Client: The target is the Ger(x)C family spore germination C-terminal domain-containing protein from Bacillaceae.

Target sequence: MNTSAVFKGTKFKAVLNRDETRLLNELLNPKKTTLINVGKGKNQFYISAGNTKTDMKIVVPKNKKPYVDVHIKVKGFIEESKKSLYQDRELKEYEKKASIIMSSRTKKFLERLQELNVDPLGLELNYQAKYGVTKKVIDKWEEIYPKLELRVKSEVILKGTCTIY

Starting minibinder: MRVSKKTERLLVELAEEIAENGNDVALEAYKIANDLQFDGRSKDEIAEAVMRYLKEKSGSLYERFKRVLEAQ

Backbone model:
């Protein structure tokens, strides 16, 4: 399935495009192998990622704006490389670029979910686990979620090229 | 006018520059912003730090991004 529908309760809100659906699936299903496109034009490359870990921590400080810290760790290999061997310095450069691009894409996707007022990642459940499941907590979440500050950091670790195929 | 939207536009523009050109100055500027965000700095502080770094390291990026921040 190349697209997905998102709901708030029983109410249809939007169709996520192919790229958004892929990102949602990566965040929900960290053990599935996926192909990540990084960069543009002549700077474009692909990562085969097979083990993605995502941690999301909601913080509601007193008298300050609430935020969520999102940490994403991606381990993988460079795909479409003509090289059979990379120097550590070369891999570190690819890792840095991929990390920032992934952070930016994830942040924009989460902003889109906020704007639609949908929560397919289950951030409300994370909030309720900390504060309880009461009418007051549920109502407070509806106030917080559209205004939640999104702090996203990704760490990409590259092991080299994919030579098993 | 929301200062936080200007800072977010700056981060998007840095990420686009990195994706298109692999610019090392933009890469470091983004990292500076990201670290400051996780340190809990305000959006104003983050924007100031990024623009100061750009001004020191790349006048052309500084002027381009200054115009982005001034756009409506």
């Amino acid at each position: 399935m190349n697209t997905s529908a998102v709901f708030k309760g029983t109410k249809f809100k939007a169709v996520l495009n192919r790229d958004e659906t892929r990102l949602l699936n990566e965040l929900l299903n960290p053990k599935k192998t996926t192909l990540i496109n990084v960069g543009k034009g002549k700077n474009q490359f692909y990562i085969s990622a097979g083990n993605t870990k995502t941690d999301m921590k909601i913080v509601v400080p007193k008298n300050k704006k609430p935020y969520v810290d999102v940490h994403i760790k991606v381990k993988g290999f460079i795909e479409e490389s003509k090289k059979s061997l990379y120097q550590d310095r070369e891999l570190k450069e690819y890792e840095k670029k991929a990390s920032i691009i992934m952070s930016s894409r994830t942040k924009k996707f989460l902003e889109r979910l906020q704007e639609l007022n949908v929560d397919p990642l289950g951030l409300e459940l994370n909030y309720q686990a900390k504060y309880g499941v009461t009418k007051k907590v549920i109502d407070k979440w509806e106030e917080i979620y559209p205004k939640l500050e999104l702090r996203v950091k990704s760490e990409v670790i590259l092991k080299g090229t994919c030579t098993i195929y | 006018m929301r200062v936080s939207k200007k800072t977010e536009r700056l981060l998007v523009e840095l990420a686009e520059e990195i994706a298109e050109n692999g610019n090392d100055v933009a890469l470091e500027a983004y990292k500076i912003a990201n670290d400051l965000q996780f340190d809990g700095r305000s959006k104003d502080e983050i924007a100031e730090a990024v623009m100061r770094y750009l001004k020191e390291k790349s006048g052309s990026l500084y002027e381009r991004f200054k115009r982005v921040l001034e756009a409506q």

Consultant: Every structure and every effect on binding discussed here is computed, not measured.

Client: The first step is Y30Q+G40Y. Binder Tyr30, in helix 2, rests against target Ile100, and loop residue Gly40 grazes target Arg151. Is this variant predicted to be the better binder?

Consultant: No, predicted far worse, with no reliable bound arrangement. Losing the aromatic ring or crowding the loop could be responsible.

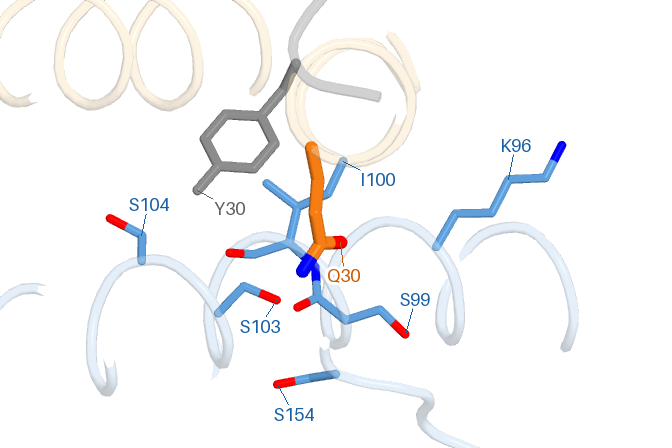
Y30Q overlaid on the earlier pose near target Ile100, with the old side chain gray, the new one orange and target residues blue. Throughout, dashed lines are the polar contacts of just the one model drawn; the text follows the consensus of the predictions, so the two can differ.

Client: I'm thinking about E20R+F38L. Binder Glu20 makes a backbone hydrogen bond to target Asn43. Binder Phe38 lies against target Asp69, His71, Arg151, Val152 and Lys153, with a backbone bond to Arg151. Worth it?

Consultant: Probably not; binding is predicted to fall sharply, and the placement becomes uncertain. Leucine may cover those target strands less well than a flat ring, though the charge reversal could also hurt.

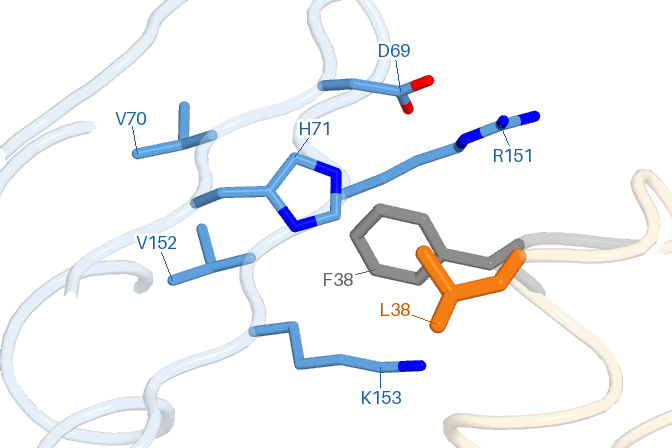
F38L overlaid on the earlier pose near target His71, Arg151 and Lys153.

Client: Binder Lys43, in helix 3, forms a salt bridge with target Glu149 but sits near the like-charged Lys107. Does K43P make this a weaker binder?

Consultant: Yes, much weaker in the prediction, with no convincing complex. Proline lacks the backbone hydrogen a helix uses, so it may distort helix 3.

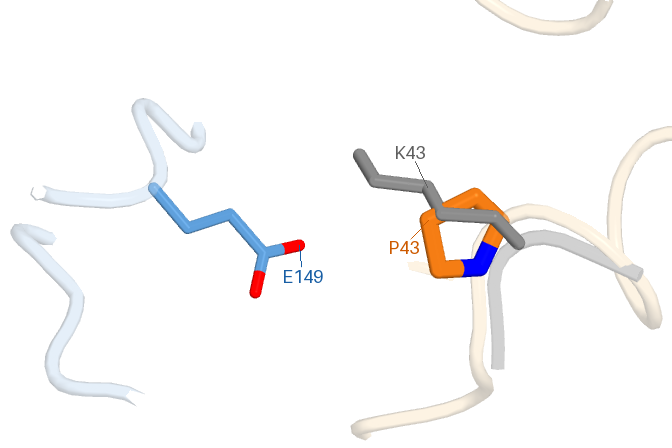
K43P overlaid on the earlier pose near target Glu149.

Client: Binder Gln37, in helix 2, hydrogen-bonds with target Glu149, the Leu150 backbone and Arg151. Is binding worse or better with Q37S?

Consultant: Predicted far worse, with no dependable pose. Serine is probably too short to span that network.

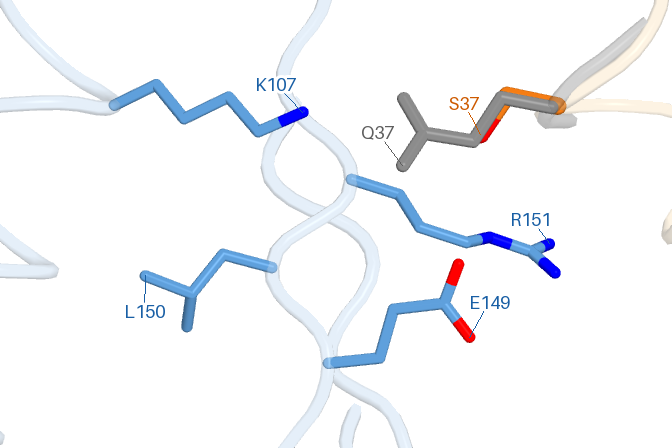
Q37S overlaid on the earlier pose near target Glu149, Leu150 and Arg151.

Client: Binder Ile18, in helix 1, leans on target Lys97 and Ile100. I18V: keep or toss, binding-wise?

Consultant: Keep; predicted binding improves greatly, making this the current lead. Val18 still meets target Lys97 but no longer Ile100. The contacts don't explain the gain, though a smaller side chain might let the helices settle together better.

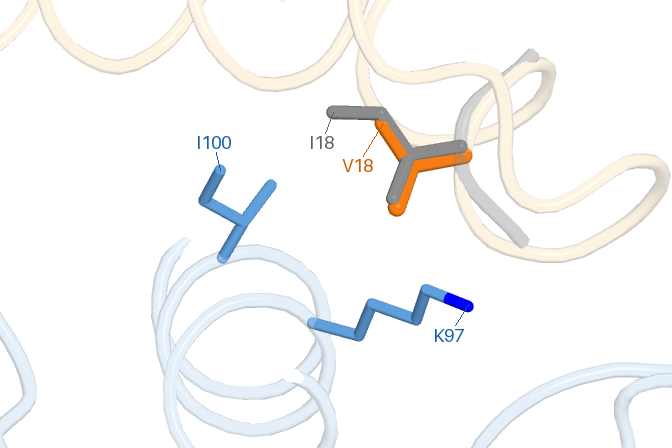
I18V beside target Lys97 and Ile100.

Client: In the current lead, Glu20 touches target Lys40 as well as Asn43, while Ala33 has no lasting target contact. Is the E20R+A33M variant predicted to bind better?

Consultant: No, predicted much worse, and it finds no clear position. Arginine may be repelled by target Lys40, or methionine may crowd the binder's helix 2.

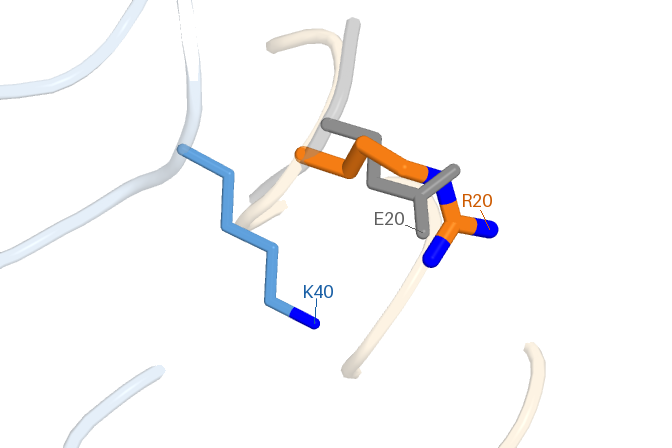
E20R overlaid on the earlier pose near target Lys40.

Client: Binder Glu8 pairs with target Lys107 near the like-charged Glu111, Leu11 brushes target Lys107, and Tyr30 contacts target Ile100 and Ser104. Is E8M+L11A+Y30W worth it?

Consultant: Probably not; a steep fall in binding is predicted, with no trustworthy pose. Removing the salt bridge, shrinking the leucine and enlarging the ring are all possible causes.

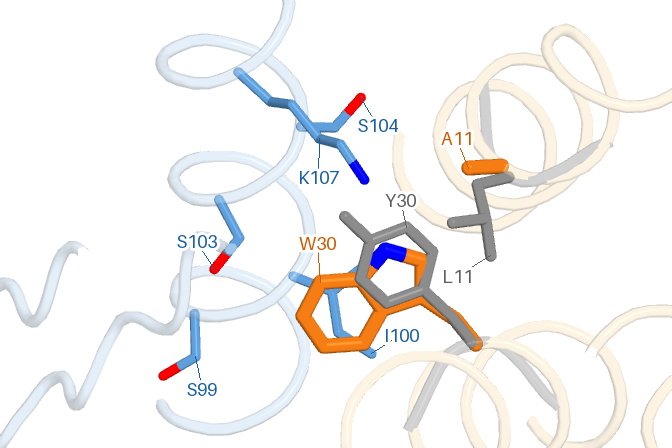
Y30W and L11A overlaid on the earlier pose near target Ile100, Ser104 and Lys107.

Client: Binder Leu27, in helix 2, nestles against target Lys96, Lys97 and Ile100. Glu8 has its salt bridge, and Phe38 covers the target strands. Does E8F+L27K+F38V weaken binding?

Consultant: Yes, it is predicted to be far weaker, with no settled placement. A lysine beside two target lysines seems unfavorable, but three contact points change at once.

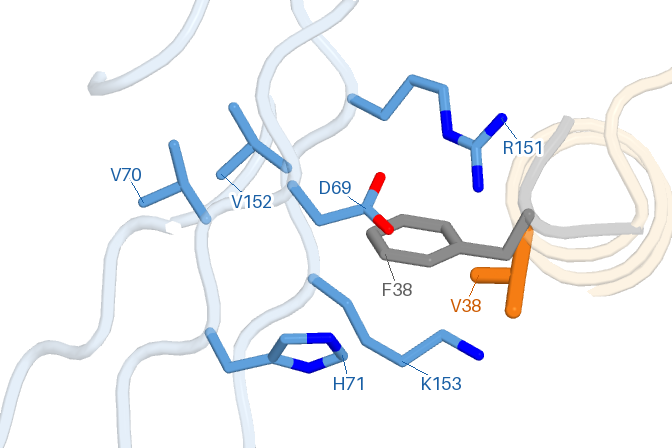
F38V overlaid on the earlier pose near target Asp69, His71 and Arg151.

Client: Binder Leu27 sits on that same patch, and Gln37 now hydrogen-bonds with target Lys107, Glu149 and Arg151. Is binding worse or better with L27F+Q37K?

Consultant: Much worse, by prediction, and the new contacts are uncertain. Lysine may be repelled by target Lys107 and Arg151, and phenylalanine may fit the leucine's site poorly.

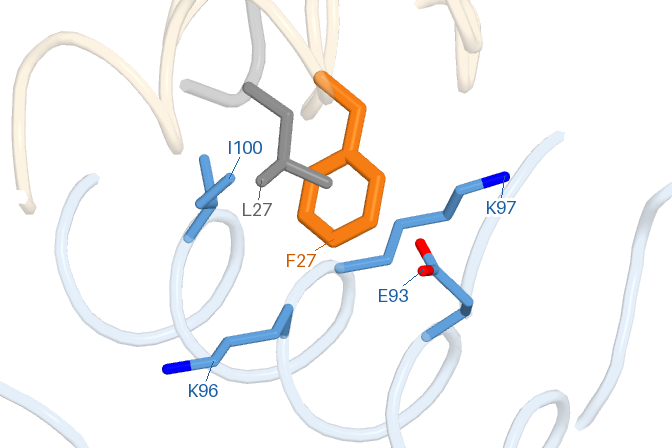
L27F near target Lys96, Lys97 and Ile100.

Client: E8L+G40A replaces binder Glu8, the partner of target Lys107, and Gly40, at the edge of target Arg151. Keep or toss?

Consultant: Toss; predicted binding worsens greatly, leaving no credible complex. Leucine cannot form the salt bridge, and the loop may need glycine's backbone freedom. Either could account for it.

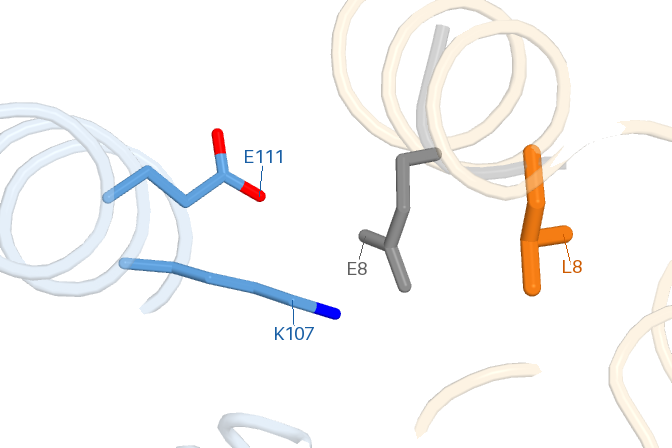
E8L overlaid on the earlier pose near target Lys107 and Glu111.

Client: Binder Asp39, in helix 2, makes no consistent target contact. Is D39A predicted to be the better binder?

Consultant: No, predicted comparable, so the current lead stays. Alanine also stays clear of the target. A salt bridge from binder Glu16 to target Lys108 disappears, which suggests that pairing matters little.

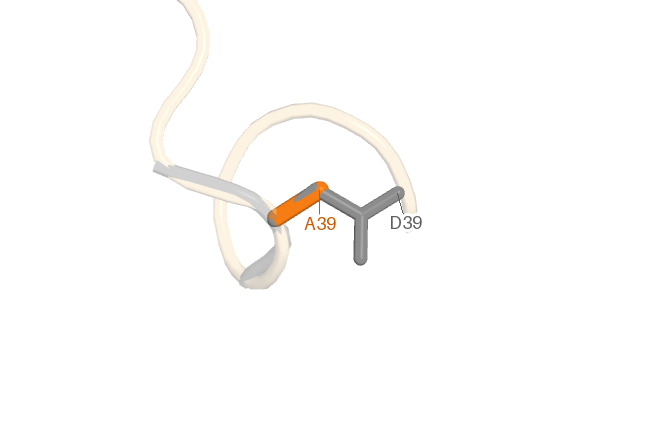
D39A, with no target residue close enough to draw.

Client: I'm considering Q37K+L69V. Binder Gln37 bonds with target Lys107, Glu149 and Arg151, while Leu69, in helix 4, has no regular target partner. Worth it?

Consultant: Probably not; binding is expected to drop heavily, with no well-defined pose. The valine could contribute, but every variant replacing Gln37 fares badly. That suggests the site suits a long, neutral side chain that both donates and accepts hydrogen bonds.

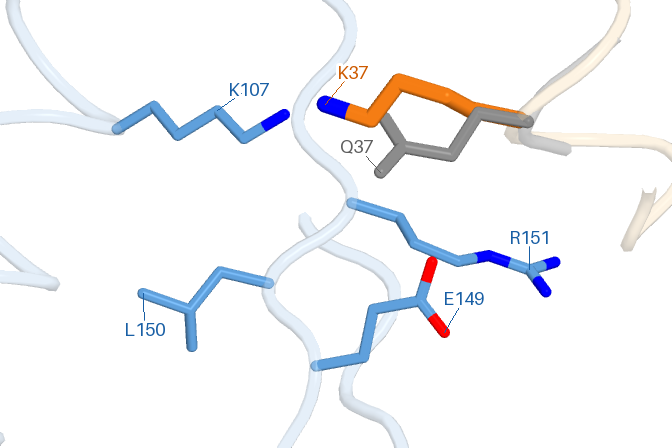
Q37K overlaid on the earlier pose near target Lys107, Glu149 and Arg151.

Client: Binder Arg2, in a loop, has no stable target contact, and Val12, in helix 1, touches target Lys108. Does R2S+V12F make a weaker binder?

Consultant: No, a stronger one is predicted, and it becomes the current lead. Ser2 stays off the target, while Phe12 lies against target Lys108, perhaps covering more of its hydrocarbon stem. Neither swap is tested alone. The gain comes despite losing binder Glu16's bridge to target Lys108 and Phe38's backbone bond to target Arg151.

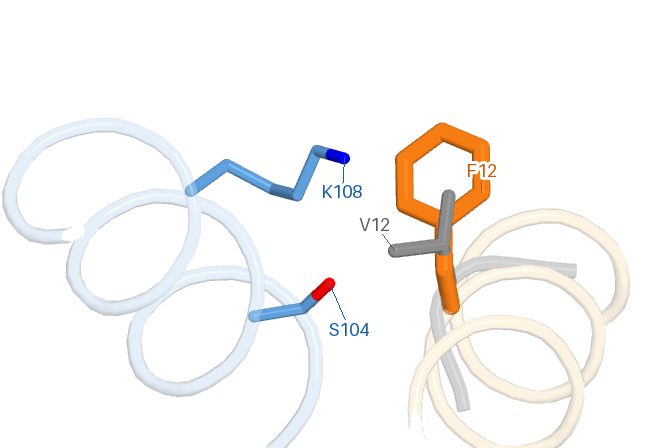
V12F beside target Ser104 and Lys108.

Client: Binder Glu16 forms a salt bridge with target Lys40, Glu20 meets target Lys40 and Asn43, and Leu27 covers target Lys96, Lys97 and Ile100. Is binding worse or better with E16K+E20A+L27V?

Consultant: Predicted far worse. Lys16 finds no steady partner, Ala20 keeps just the backbone bond to target Asn43, and Val27 reaches only target Ile100. Binder Val18 picks up Ile100 too, but Asp35 loses its bridge to target Lys153. Removing the acids around target Lys40 and thinning the packing may both contribute.

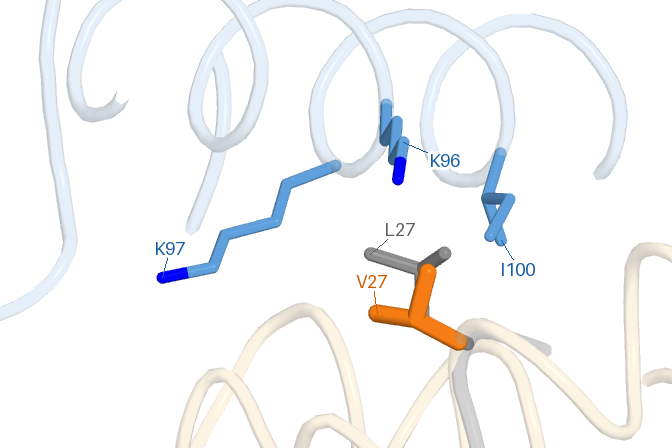
L27V beside target Lys96, Lys97 and Ile100.

Client: E16W+F38L changes binder Glu16, paired with target Lys40, and Phe38, spread across the target strands. Keep or toss?

Consultant: Toss; modelled binding is much poorer, and the placement is unresolved. Tryptophan gives up the charge pairing and leucine gives up the ring, so either swap may be the cause.

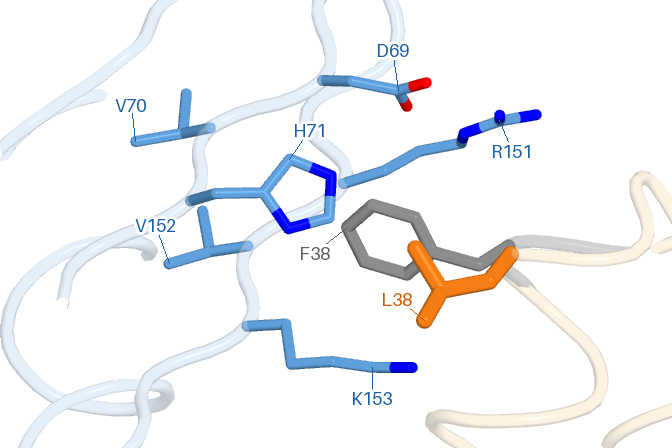
F38L overlaid on the earlier pose near target His71, Val152 and Lys153.

Client: Binder Ala15 skims target Ile100, Ile101 and Ser104, Leu27 holds its patch around target Lys97, and Gly40 just reaches target Arg151. Is A15W+L27Y+G40M predicted to bind better?

Consultant: No, predicted far worse, without a reliable pose. All three swaps add bulk, which may hold the surfaces apart.

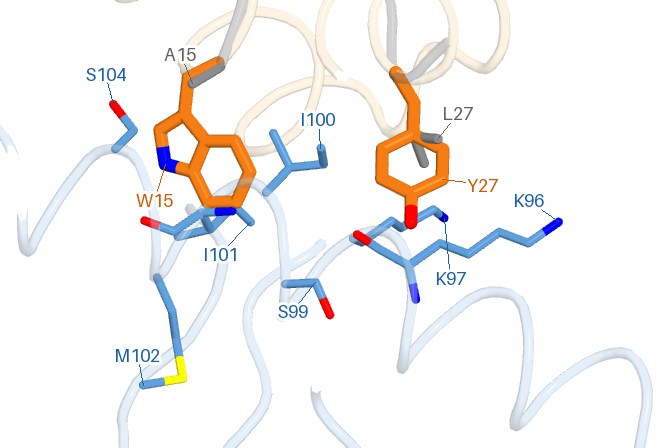
L27Y and A15W overlaid on the earlier pose near target Lys97, Ile100 and Ile101.

Client: The next step is S4A+A33G+K43M. Binder Ser4 and Ala33 have no persistent target contacts, and Lys43 still pairs with target Glu149 near Lys107. Worth it?

Consultant: Probably, yes. A gain in binding is predicted, so this becomes the current lead. Ala4 and Gly33 stay off the target, Met43 only grazes target Glu149, and binder Phe38 regains its backbone bond to target Arg151. Relieving repulsion from target Lys107 may outweigh the lost salt bridge, with methionine preserving the helix where proline would not. No single swap can be credited, though.

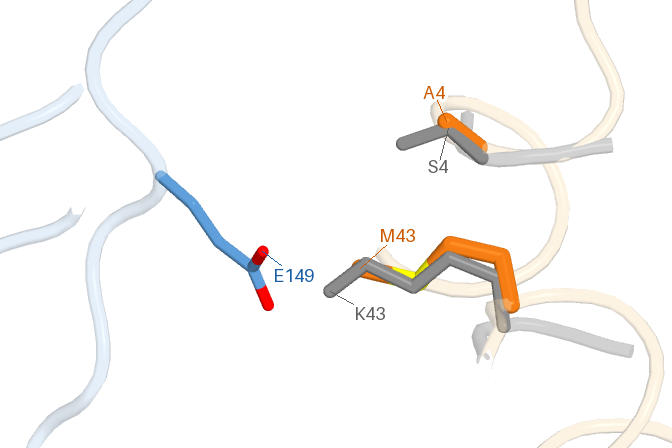
K43M and S4A, with target Glu149.

Client: Which design is best overall?

Consultant: The one carrying R2S+S4A+V12F+I18V+A33G+K43M. It is predicted to bind far better than the start, with a confidently modelled interface.

Final sequence: MSVAKKTERLLFELAEEVAENGNDVALEAYKIGNDLQFDGRSMDEIAEAVMRYLKEKSGSLYERFKRVLEAQ

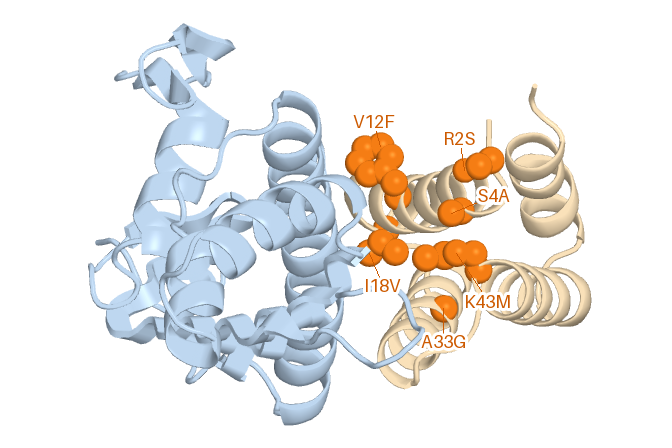
The final complex, with the target pale blue, the binder pale orange and side chains differing from the start as orange spheres.

Client: So what does this target want from a binder?

Consultant: Along the target strands, the predictions favor binder Gln37 for hydrogen bonding and aromatic Phe38 for broad packing. Beside them, binder Asn34 bonds to the target's Val152 backbone and Asp35 pairs with target Lys153.

On the lysine-rich target helix, they favor closely fitted nonpolar surfaces from binder Phe12, Val18, Ala19, Leu27 and Tyr30, with valine preferred to isoleucine at 18. Acids complete the interface, with binder Glu8 facing target Lys107, and Glu16 and Glu20 facing target Lys40. Neutral methionine appears to suit binder position 43.

The predictions argue most directly against shortening Gln37 or putting proline at 43. More tentatively, since those swaps come in groups, they disfavor positive charge at binder positions 16, 20, 27 and 37, shrinking Phe38, replacing Glu8, Leu27 or Tyr30, and enlarging Ala15 or Gly40.